Shaping a nanobody to fit a DUF5329 family protein

The surface this nanobody covers is mostly helical, with a loop along one side, and it mixes small polar side chains with aromatic and charged ones. It belongs to a DUF5329 family protein from Desulfogranum marinum. The structures and outcomes described here all come from a computational model and have not been tested by experiment.

The target sequence is: MHYAIAALVVCQTVLFSHVCRADEQEIQYLLTTLSTSECTFSRNGKQYQAAEAFSHLQKKYSHVKKRIHTTEDFIEKVATKSSLSGKKYEVNCTETTRPAGKWLYEILSDYRKKGQ

The starting nanobody is: QVQLQESGGGLVQAGGSLRLSCAASGSNSRIPKTGWYRQAPGKQRELLASITYFGSTKYADSVKDRFTISRDNAKNTVYLQINSLKPEDTAVYYCNSLVITPLGTPENYWGQGTQVTVSS

The predicted pose of the binder on its target:
């Protein structure tokens, strides 16, 4: 039970006081990667630069943060579609357009693979 | 934490070329953005080029015709190819990487620098 105590106790202490912090690191990595991407973002038919999209998603996230328990919650509830219109957000990088939610899941998958 | 190590500097004749490397290591080497900077004696540190997670690049006007930034994800390394070197390119070259700490805070991390000296 107390084996891996240095790592597990740090994880348990961090986990009990930082359950949101482990996911918060992932969420902030996704947001920062988005903000530095040099891609444009489509929301409700309008195009936005990465910094504007970052500001919007940060604001949206702050409003619903109590309901966000995992990084997947963030992607699905904050970063996938407009709450009002239901339209999916899109990301436009170079010459490709993709759903923002799928794009973020791919970044998250890469993040988690490198962390193993 | 993330550690950055620059290499590839040295003494080179005017008109020559060097390839600088910024190798990232550590338990968390997931880096959204890396930039190359230089600082000549008595001058402020200046941004030369940056590259993002997705490979998007930006360049300072002063070097965009001569410098090329690139990355090798398998080696976790960012390169700066510096061509047609001039004596005024003499400086210490630094890389800087944006890192998200375990607390979720974005922070900039610097390497120790590599000297480039261009002789006429």
């Amino acid at each position: 039970m107390h084996y891996a105590i240095a790592a597990l106790v740090v994880c348990q202490t961090v986990l009990f006081s930082h359950v949101c912090r482990a996911d918060e690191q992932e969420i902030q990595y996704l947001l920062t990667t988005l903000s530095t991407s040099e891609c444009t973002f489509s929301r409700n038919g309008k195009q936005y630069q990465a910094a504007e999209a970052f500001s919007h998603l940060q604001k949206k996230y702050s409003h619903v943060k109590k309901r966000i328990h995992t990084t997947e919650d963030f992607i699905e509830k904050v970063a996938t579609k407009s709450s009002l219109s239901g339209k999916k957000y899109e990301v436009n990088c170079t010459e490709t357009t993709r759903p923002a939610g799928k794009w973020l899941y791919e970044i998250l998958s890469d993040y988690r693979k490198k962390g193993q | 934490q993330v550690q950055l190590q620059e290499s590839g500097g040295g003494l080179v004749q005017a008109g020559g070329s060097l390839r600088l490397s910024c190798a990232a290591s550590g338990s968390n080497s997931r880096i959204p953005k890396t930039g190359w900077y230089r600082q000549a004696p008595g001058k402020q540190r200046e941004l030369l080029a940056s590259i993002t997670y997705f490979g998007s690049t930006k360049y300072a006007d002063s070097v965009k015709d001569r410098f090329t930034i690139s990355r090798d994800n398998a080696k976790n390394t960012v390169y700066l190819q510096i061509n047609s070197l001039k004596p005024e390119d003499t400086a210490v070259y630094y890389c800087n990487s944006l890192v998200i700490t375990p607390l979720g805070t974005p922070e900039n991390y610097w390497g120790q620098g590599t000297q480039v000296t261009v002789s006429s």

Numbering runs sequentially along each chain, with no antibody scheme. Mutations are always in the binder, and lie in its loops CDR1, CDR2 and CDR3. Each trial is compared with the parent sequence, meaning the best design so far.

The first trial pairs R30F with L103G. Arg30, in CDR1, lies against the target's Tyr29, Tyr111 and Lys114 and hydrogen bonds to the Tyr111 backbone, while Leu103, in CDR3, rests on the target's Arg21. What is the predicted effect on binding? Decline, and a steep one. The model cannot place the variant reliably. Losing the arginine's hydrogen bond or the leucine's bulk could be responsible.

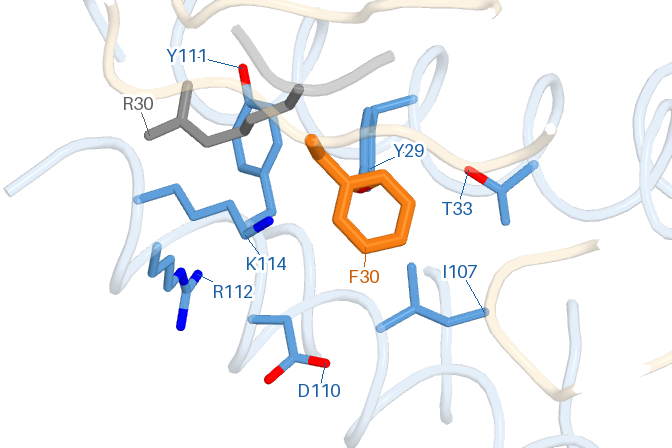
R30F near the target's Tyr29, Tyr111 and Lys114, with the old side chain gray, the new one orange and target residues blue. In every panel, a dashed line is a polar contact in that particular model; the text follows the consensus of the predictions, so the two can differ.

Could R30K, K58Y and G104S give the binder a tighter hold? Besides Arg30, they replace Lys58 in CDR2, which forms a salt bridge with the target's Glu38, and Gly104 in CDR3, which grazes its Gln25 and Gln28. No, the predicted hold is far looser, and no dependable binding mode emerges. Lysine keeps the charge at 30 but has less reach than arginine, and tyrosine at 58 cannot form a salt bridge.

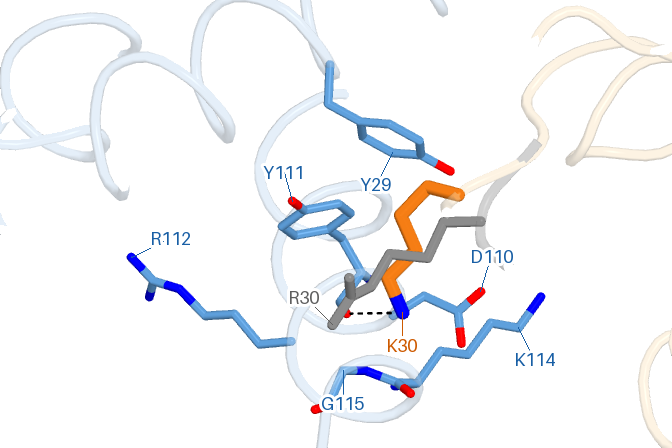
R30K beside the target's Tyr29, Tyr111 and Lys114.

What is the expected outcome of R30Y with P102A? Arg30 has the same partners, and Pro102 in CDR3 only brushes the target's Arg21 and Gln25. The model predicts much weaker binding, with the complex left uncertain. The arginine's contacts may be missed, or alanine may relax a loop that proline keeps stiff.

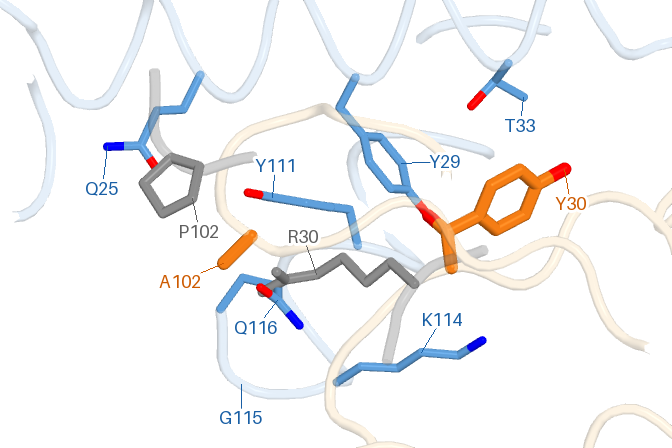
R30Y and P102A, with the target's Gln25, Tyr29, Tyr111 and Lys114.

Next, R30K returns with P32R and F54V. Pro32 in CDR1 sits on the target's Tyr29 and Thr32, and Phe54 in CDR2 nestles among its Thr33, Ser37, Trp103 and Ile107. Which word sums up the prediction? Decline, again large. The model finds no convincing fit. Valine would fill much less of the phenylalanine's niche, though the other two mutations could matter as much.

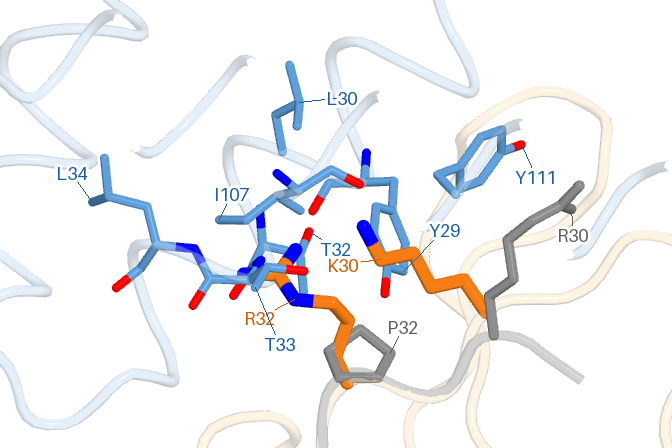
R30K and P32R laid onto the parent's pose, near the target's Tyr29, Thr32 and Thr33.

Could R30D and I100N tighten the grip? Along with Arg30 goes Ile100 of CDR3, which lies across the target's Gln25, Gln28, Tyr29 and Thr32 and makes a backbone hydrogen bond to Gln25. No, the modelled grip is much weaker, and the binder has no clear placement. Aspartate brings negative charge near the target's Asp110, and asparagine gives up a nonpolar surface, so both are plausible culprits.

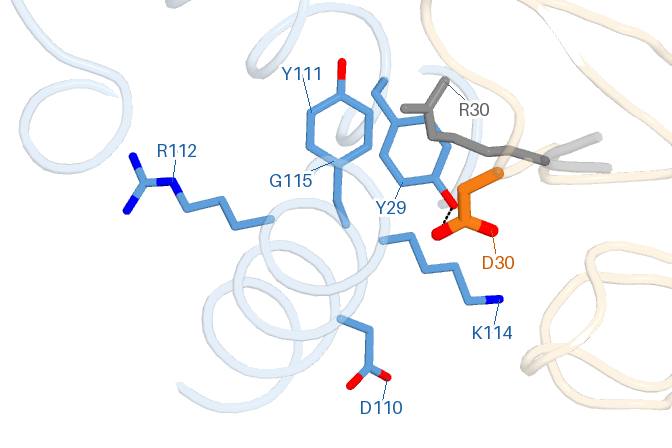
R30D near the target's Tyr29, Asp110 and Lys114.

What should we expect from L103R, G104V and P106I, all in CDR3? Leu103 leans on the target's Arg21, Gly104 skims its Gln25 and Gln28, and Pro106 has no lasting contact. Binding is predicted to improve, and this becomes the parent sequence. The binder shifts, with Val104 settling on the target's Gln28, Tyr29 and Thr32, Ile106 on Thr32, and Arg103 just reaching Gln25. In CDR1, Arg30 leaves the target's Tyr111 and Lys114 and hydrogen bonds to Tyr29, while Asn28 bonds to the Lys114 backbone. The branched side chains likely help by covering more of the helix, but no one mutation can take the credit.

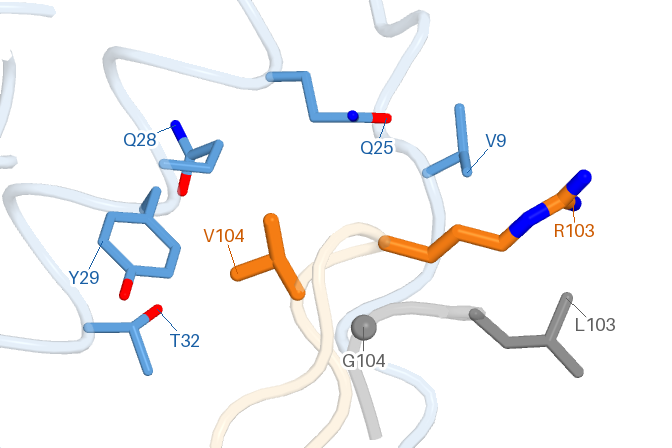
G104V and L103R near the target's Gln25, Gln28, Tyr29 and Thr32, with the old binder laid onto the new pose.

Now R30Y is paired with S56Y. In this parent, Arg30 touches the target's Tyr29 and Thr33, hydrogen bonding to the former and forming a salt bridge with Asp110. Ser56 in CDR2 lightly meets the target's Glu38 and Thr94. What is the forecast? Decline, by a wide margin. No trustworthy arrangement is found. Tyrosine may be too bulky at 56, or a poor fit at 30.

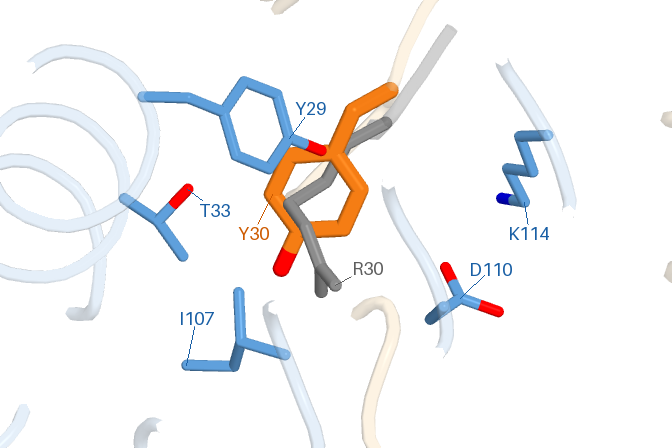
R30Y among the target's Tyr29, Thr33 and Asp110.

Might F54H and K58E make the binder hold tighter? Phe54 now sits in a pocket formed by the target's Thr33, Ser37, Cys39, Cys93, Trp103 and Ile107, while Lys58 is only just in touch with its Glu38. No, the computed hold is far looser, with no settled pose. Histidine is probably too polar for this largely nonpolar pocket, and glutamate at 58 may repel Glu38.

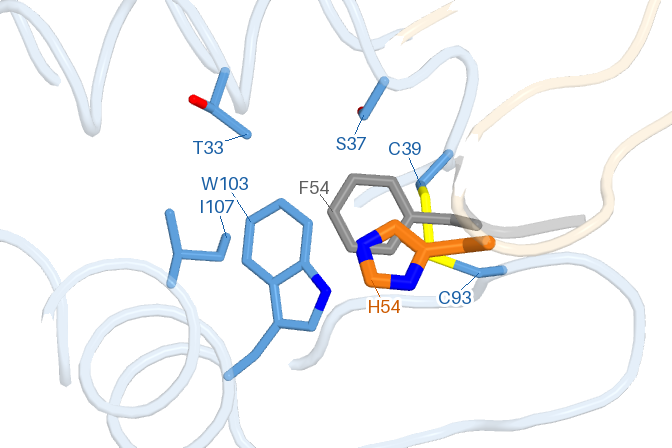
F54H laid onto the parent's pose, among the target's Cys39, Cys93, Trp103 and Ile107.

What is the likely result of R30F with P32F? Arg30 has its contacts with the target's Tyr29, Thr33 and Asp110, and Pro32 now rests on its Thr36. Much stronger binding is predicted, and both mutations are carried forward. Phe30 lies against Tyr29 and Thr33, without the hydrogen bond or salt bridge, and Phe32 covers Thr36. Broad rings may suit the tyrosine and the threonine methyl groups. R30F was also in the first trial's poor variant, so its companions or the shifted pose evidently matter.

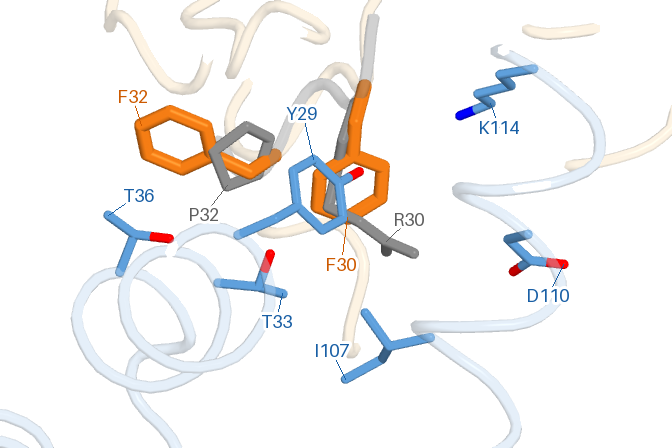
R30F and P32F beside the target's Tyr29, Thr33 and Thr36.

The next trial combines F32T, G55V and I106T. Phe32 covers the target's Thr36, Gly55 in CDR2 grazes its Thr94, and Ile106 now only skims Thr32 and Thr36. What is the prediction? Decline, a large one. Yet hydrogen bonds appear, from the binder's Thr32 to the target's Thr36, from the Val55 backbone to Thr94, and from the binder's Tyr53 to Asp110. Thr106 hardly reaches the target's Thr32. Exposed hydrogen bonds compete with water and may not repay the lost nonpolar surface, and valine may strain the turn at 55.

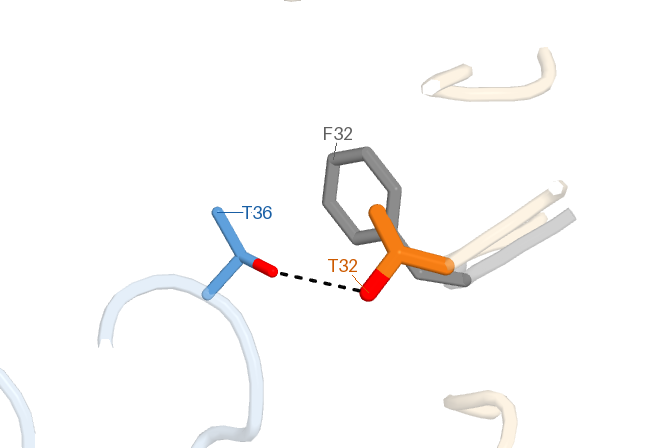
F32T next to the target's Thr36.

Could F30R, F32I and Y53I strengthen the hold? The two phenylalanines cover the target's Tyr29, Thr33 and Thr36, and Tyr53 in CDR2 has a faint contact with its Asp110. No, the predicted hold stays similar, and the parent is kept. Arg30 regains its original contacts with Tyr29, Tyr111 and Lys114, Ile32 sits on Thr36, and Ile53 makes no steady contact. The binder's Ser56 bonds to the target's Cys93 backbone, and Lys58 meets Glu38. So the rings at 30 and 32 appear replaceable, at least in this combination.

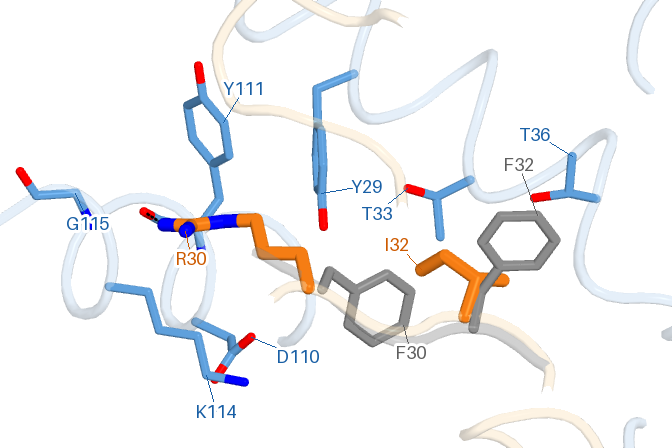
F30R and F32I, with the target's Tyr29, Thr36, Tyr111 and Lys114.

What is expected of F54I, P102L and V104H? Phe54 fills its pocket, Pro102 makes backbone hydrogen bonds with the target's Gln25 and Tyr111, and Val104 lies on its Gln25, Gln28, Tyr29 and Thr32. The computed binding is greatly diminished. The nanobody docks differently, with Ile54 on the target's Gln28, His104 on Thr33 and Leu102 out of contact. Altering anchors in two loops at once likely leaves too little to hold the earlier pose.

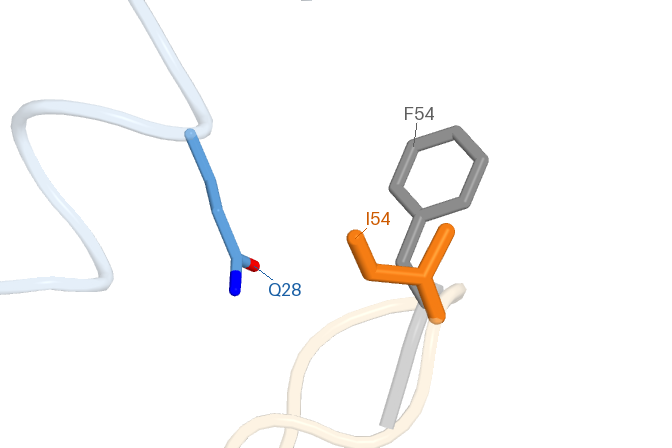
F54I near the target's Gln28, with the old binder laid onto the new pose.

G55Y and T101Y come next. Gly55 brushes the target's Thr94, and Thr101 in CDR3 brushes its Tyr29. What verdict describes the modelled effect? Decline, and a sharp one. The variant's position on the target is unresolved. Light contact need not mean spare room, and both G55V and G55Y are in poor variants, which hints that this turn prefers glycine.

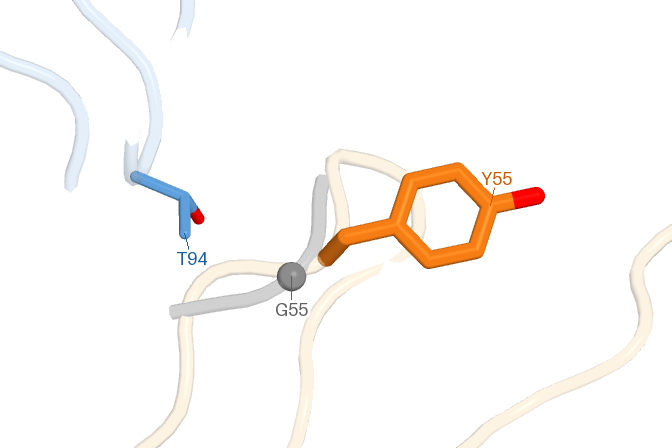
G55Y near the target's Thr94.

Could F32Y and R103G give a firmer hold? Phe32 rests on the target's Thr36, and Arg103 is at the fringe of its Gln25. No, the hold is predicted to be much looser. Tyr32 still sits on Thr36 and Gly103 loses touch with the target, differences too small to explain the drop. Glycine may make CDR3 floppy, or the added hydroxyl may be unwelcome.

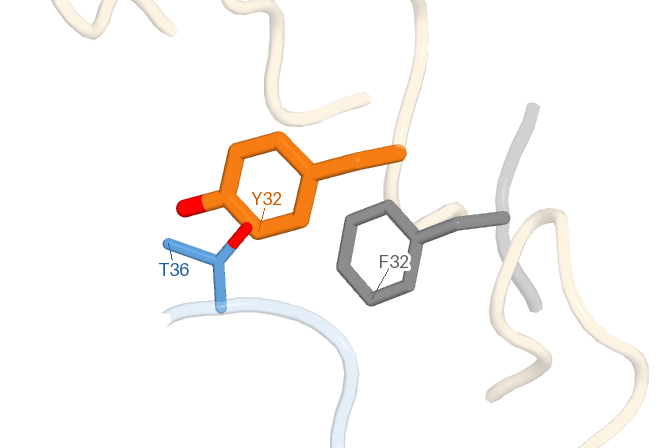
F32Y beside the target's Thr36.

What is the expected outcome of L98G and N108T? Both sit in CDR3, and neither Leu98 nor Asn108 has a steady contact with the target in this parent. The model predicts improved binding, making this the new parent sequence. The new residues do not touch the target either, but the binder's Lys33 now meets the target's Glu38, and its Thr52 meets Ser37. The effect seems indirect, perhaps a change in how the loops settle.

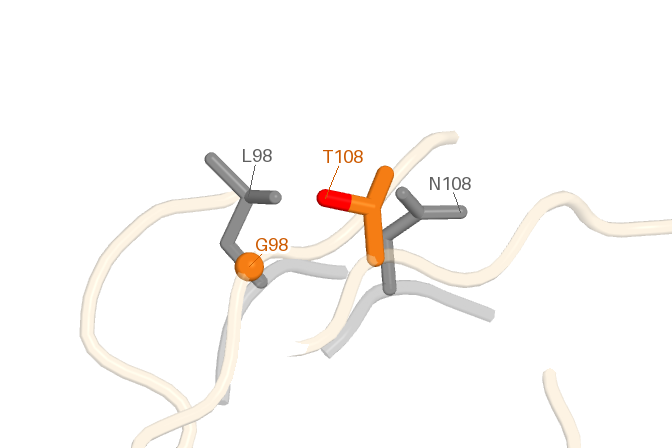
L98G and N108T, with no target residue close enough to be drawn.

Another trial joins F32P to R103Q, replacing the ring on the target's Thr36 and the arginine that grazes its Gln25. How is binding predicted to change? Decline, a severe one. The model cannot commit to a pose. Proline served at 32 in earlier parents but offers less surface, and Arg103 may matter more than its light contact suggests.

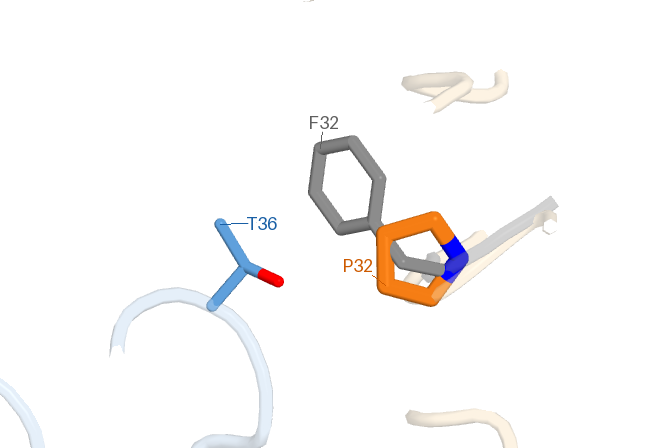
F32P next to the target's Thr36.

Would F32P with V104G hold on more tightly? Phe32 covers the target's Thr36, and Val104 spans its Gln25, Gln28, Tyr29 and Thr32. No, the expected hold is far weaker, and no reliable complex forms in the model. Each mutation restores a starting residue, probably stripping nonpolar cover from two parts of the same helix.

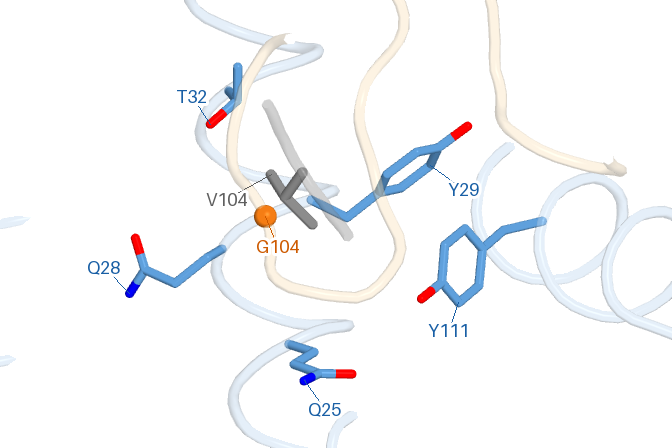
V104G by the target's Gln25, Gln28, Tyr29 and Thr32.

What is the likely outcome of F32I, T101N and R103S? Phe32 lies on the target's Thr36, while Thr101 and Arg103 lightly touch its Tyr29 and Gln25, respectively. Much poorer binding is expected, with the docking left in doubt. Isoleucine at 32 was tolerated in an earlier combination, so suspicion falls more on the CDR3 mutations, though none is tested alone.

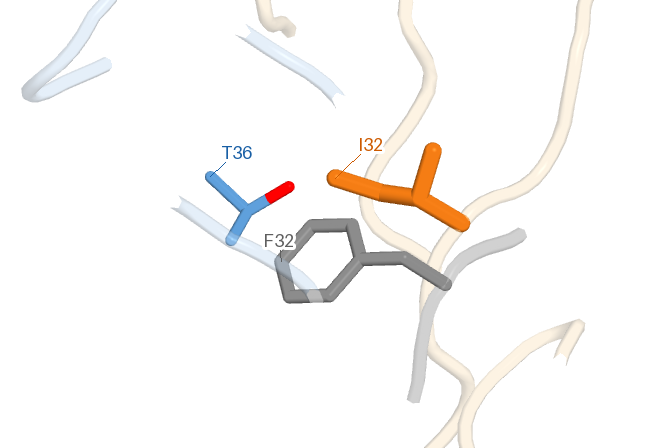
F32I beside the target's Thr36.

The best design overall carries R30F, P32F, L98G, L103R, G104V, P106I and N108T. It is predicted to bind far better than the start, and the model is confident of its interface.

Its sequence is: QVQLQESGGGLVQAGGSLRLSCAASGSNSFIFKTGWYRQAPGKQRELLASITYFGSTKYADSVKDRFTISRDNAKNTVYLQINSLKPEDTAVYYCNSGVITPRVTIETYWGQGTQVTVSS

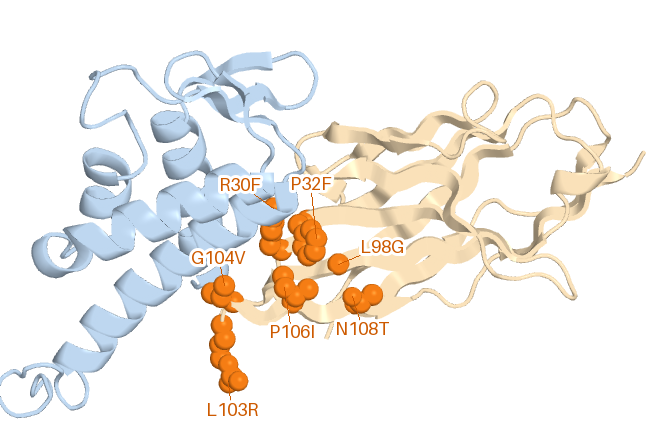
The final complex, with the target pale blue, the binder pale orange and the side chains that differ from the start as orange spheres.

So what does this target want from a binder? The predictions favor nonpolar cover along the target's helix from Gln25 to Thr36, supplied by branched side chains at binder positions 100, 104 and 106 and phenylalanines at 30 and 32. Arginine at 30 with isoleucine at 32 does about as well in one combination. The predictions also favor keeping Phe54 in the pocket by the target's Trp103 and Ile107.

Polar contacts frame this core. The binder's Lys33 and Lys58 form salt bridges with the target's Glu38, and Thr52 and Ser56 hydrogen bond to the backbone of Ser37 and Glu38. On the other side, the binder's Asn28 bonds to the target's Lys114 backbone, and the Pro102 backbone to Gln25 and Tyr111.

The predictions argue against smaller or more polar residues at 54, 100 and 104, negative charge near the target's Glu38, and bulk at 55 and 56. They also favor leaving Thr101, Pro102 and Arg103 in place. Since every trial changes several residues together, these are patterns across variants, and the worth of any single mutation remains uncertain.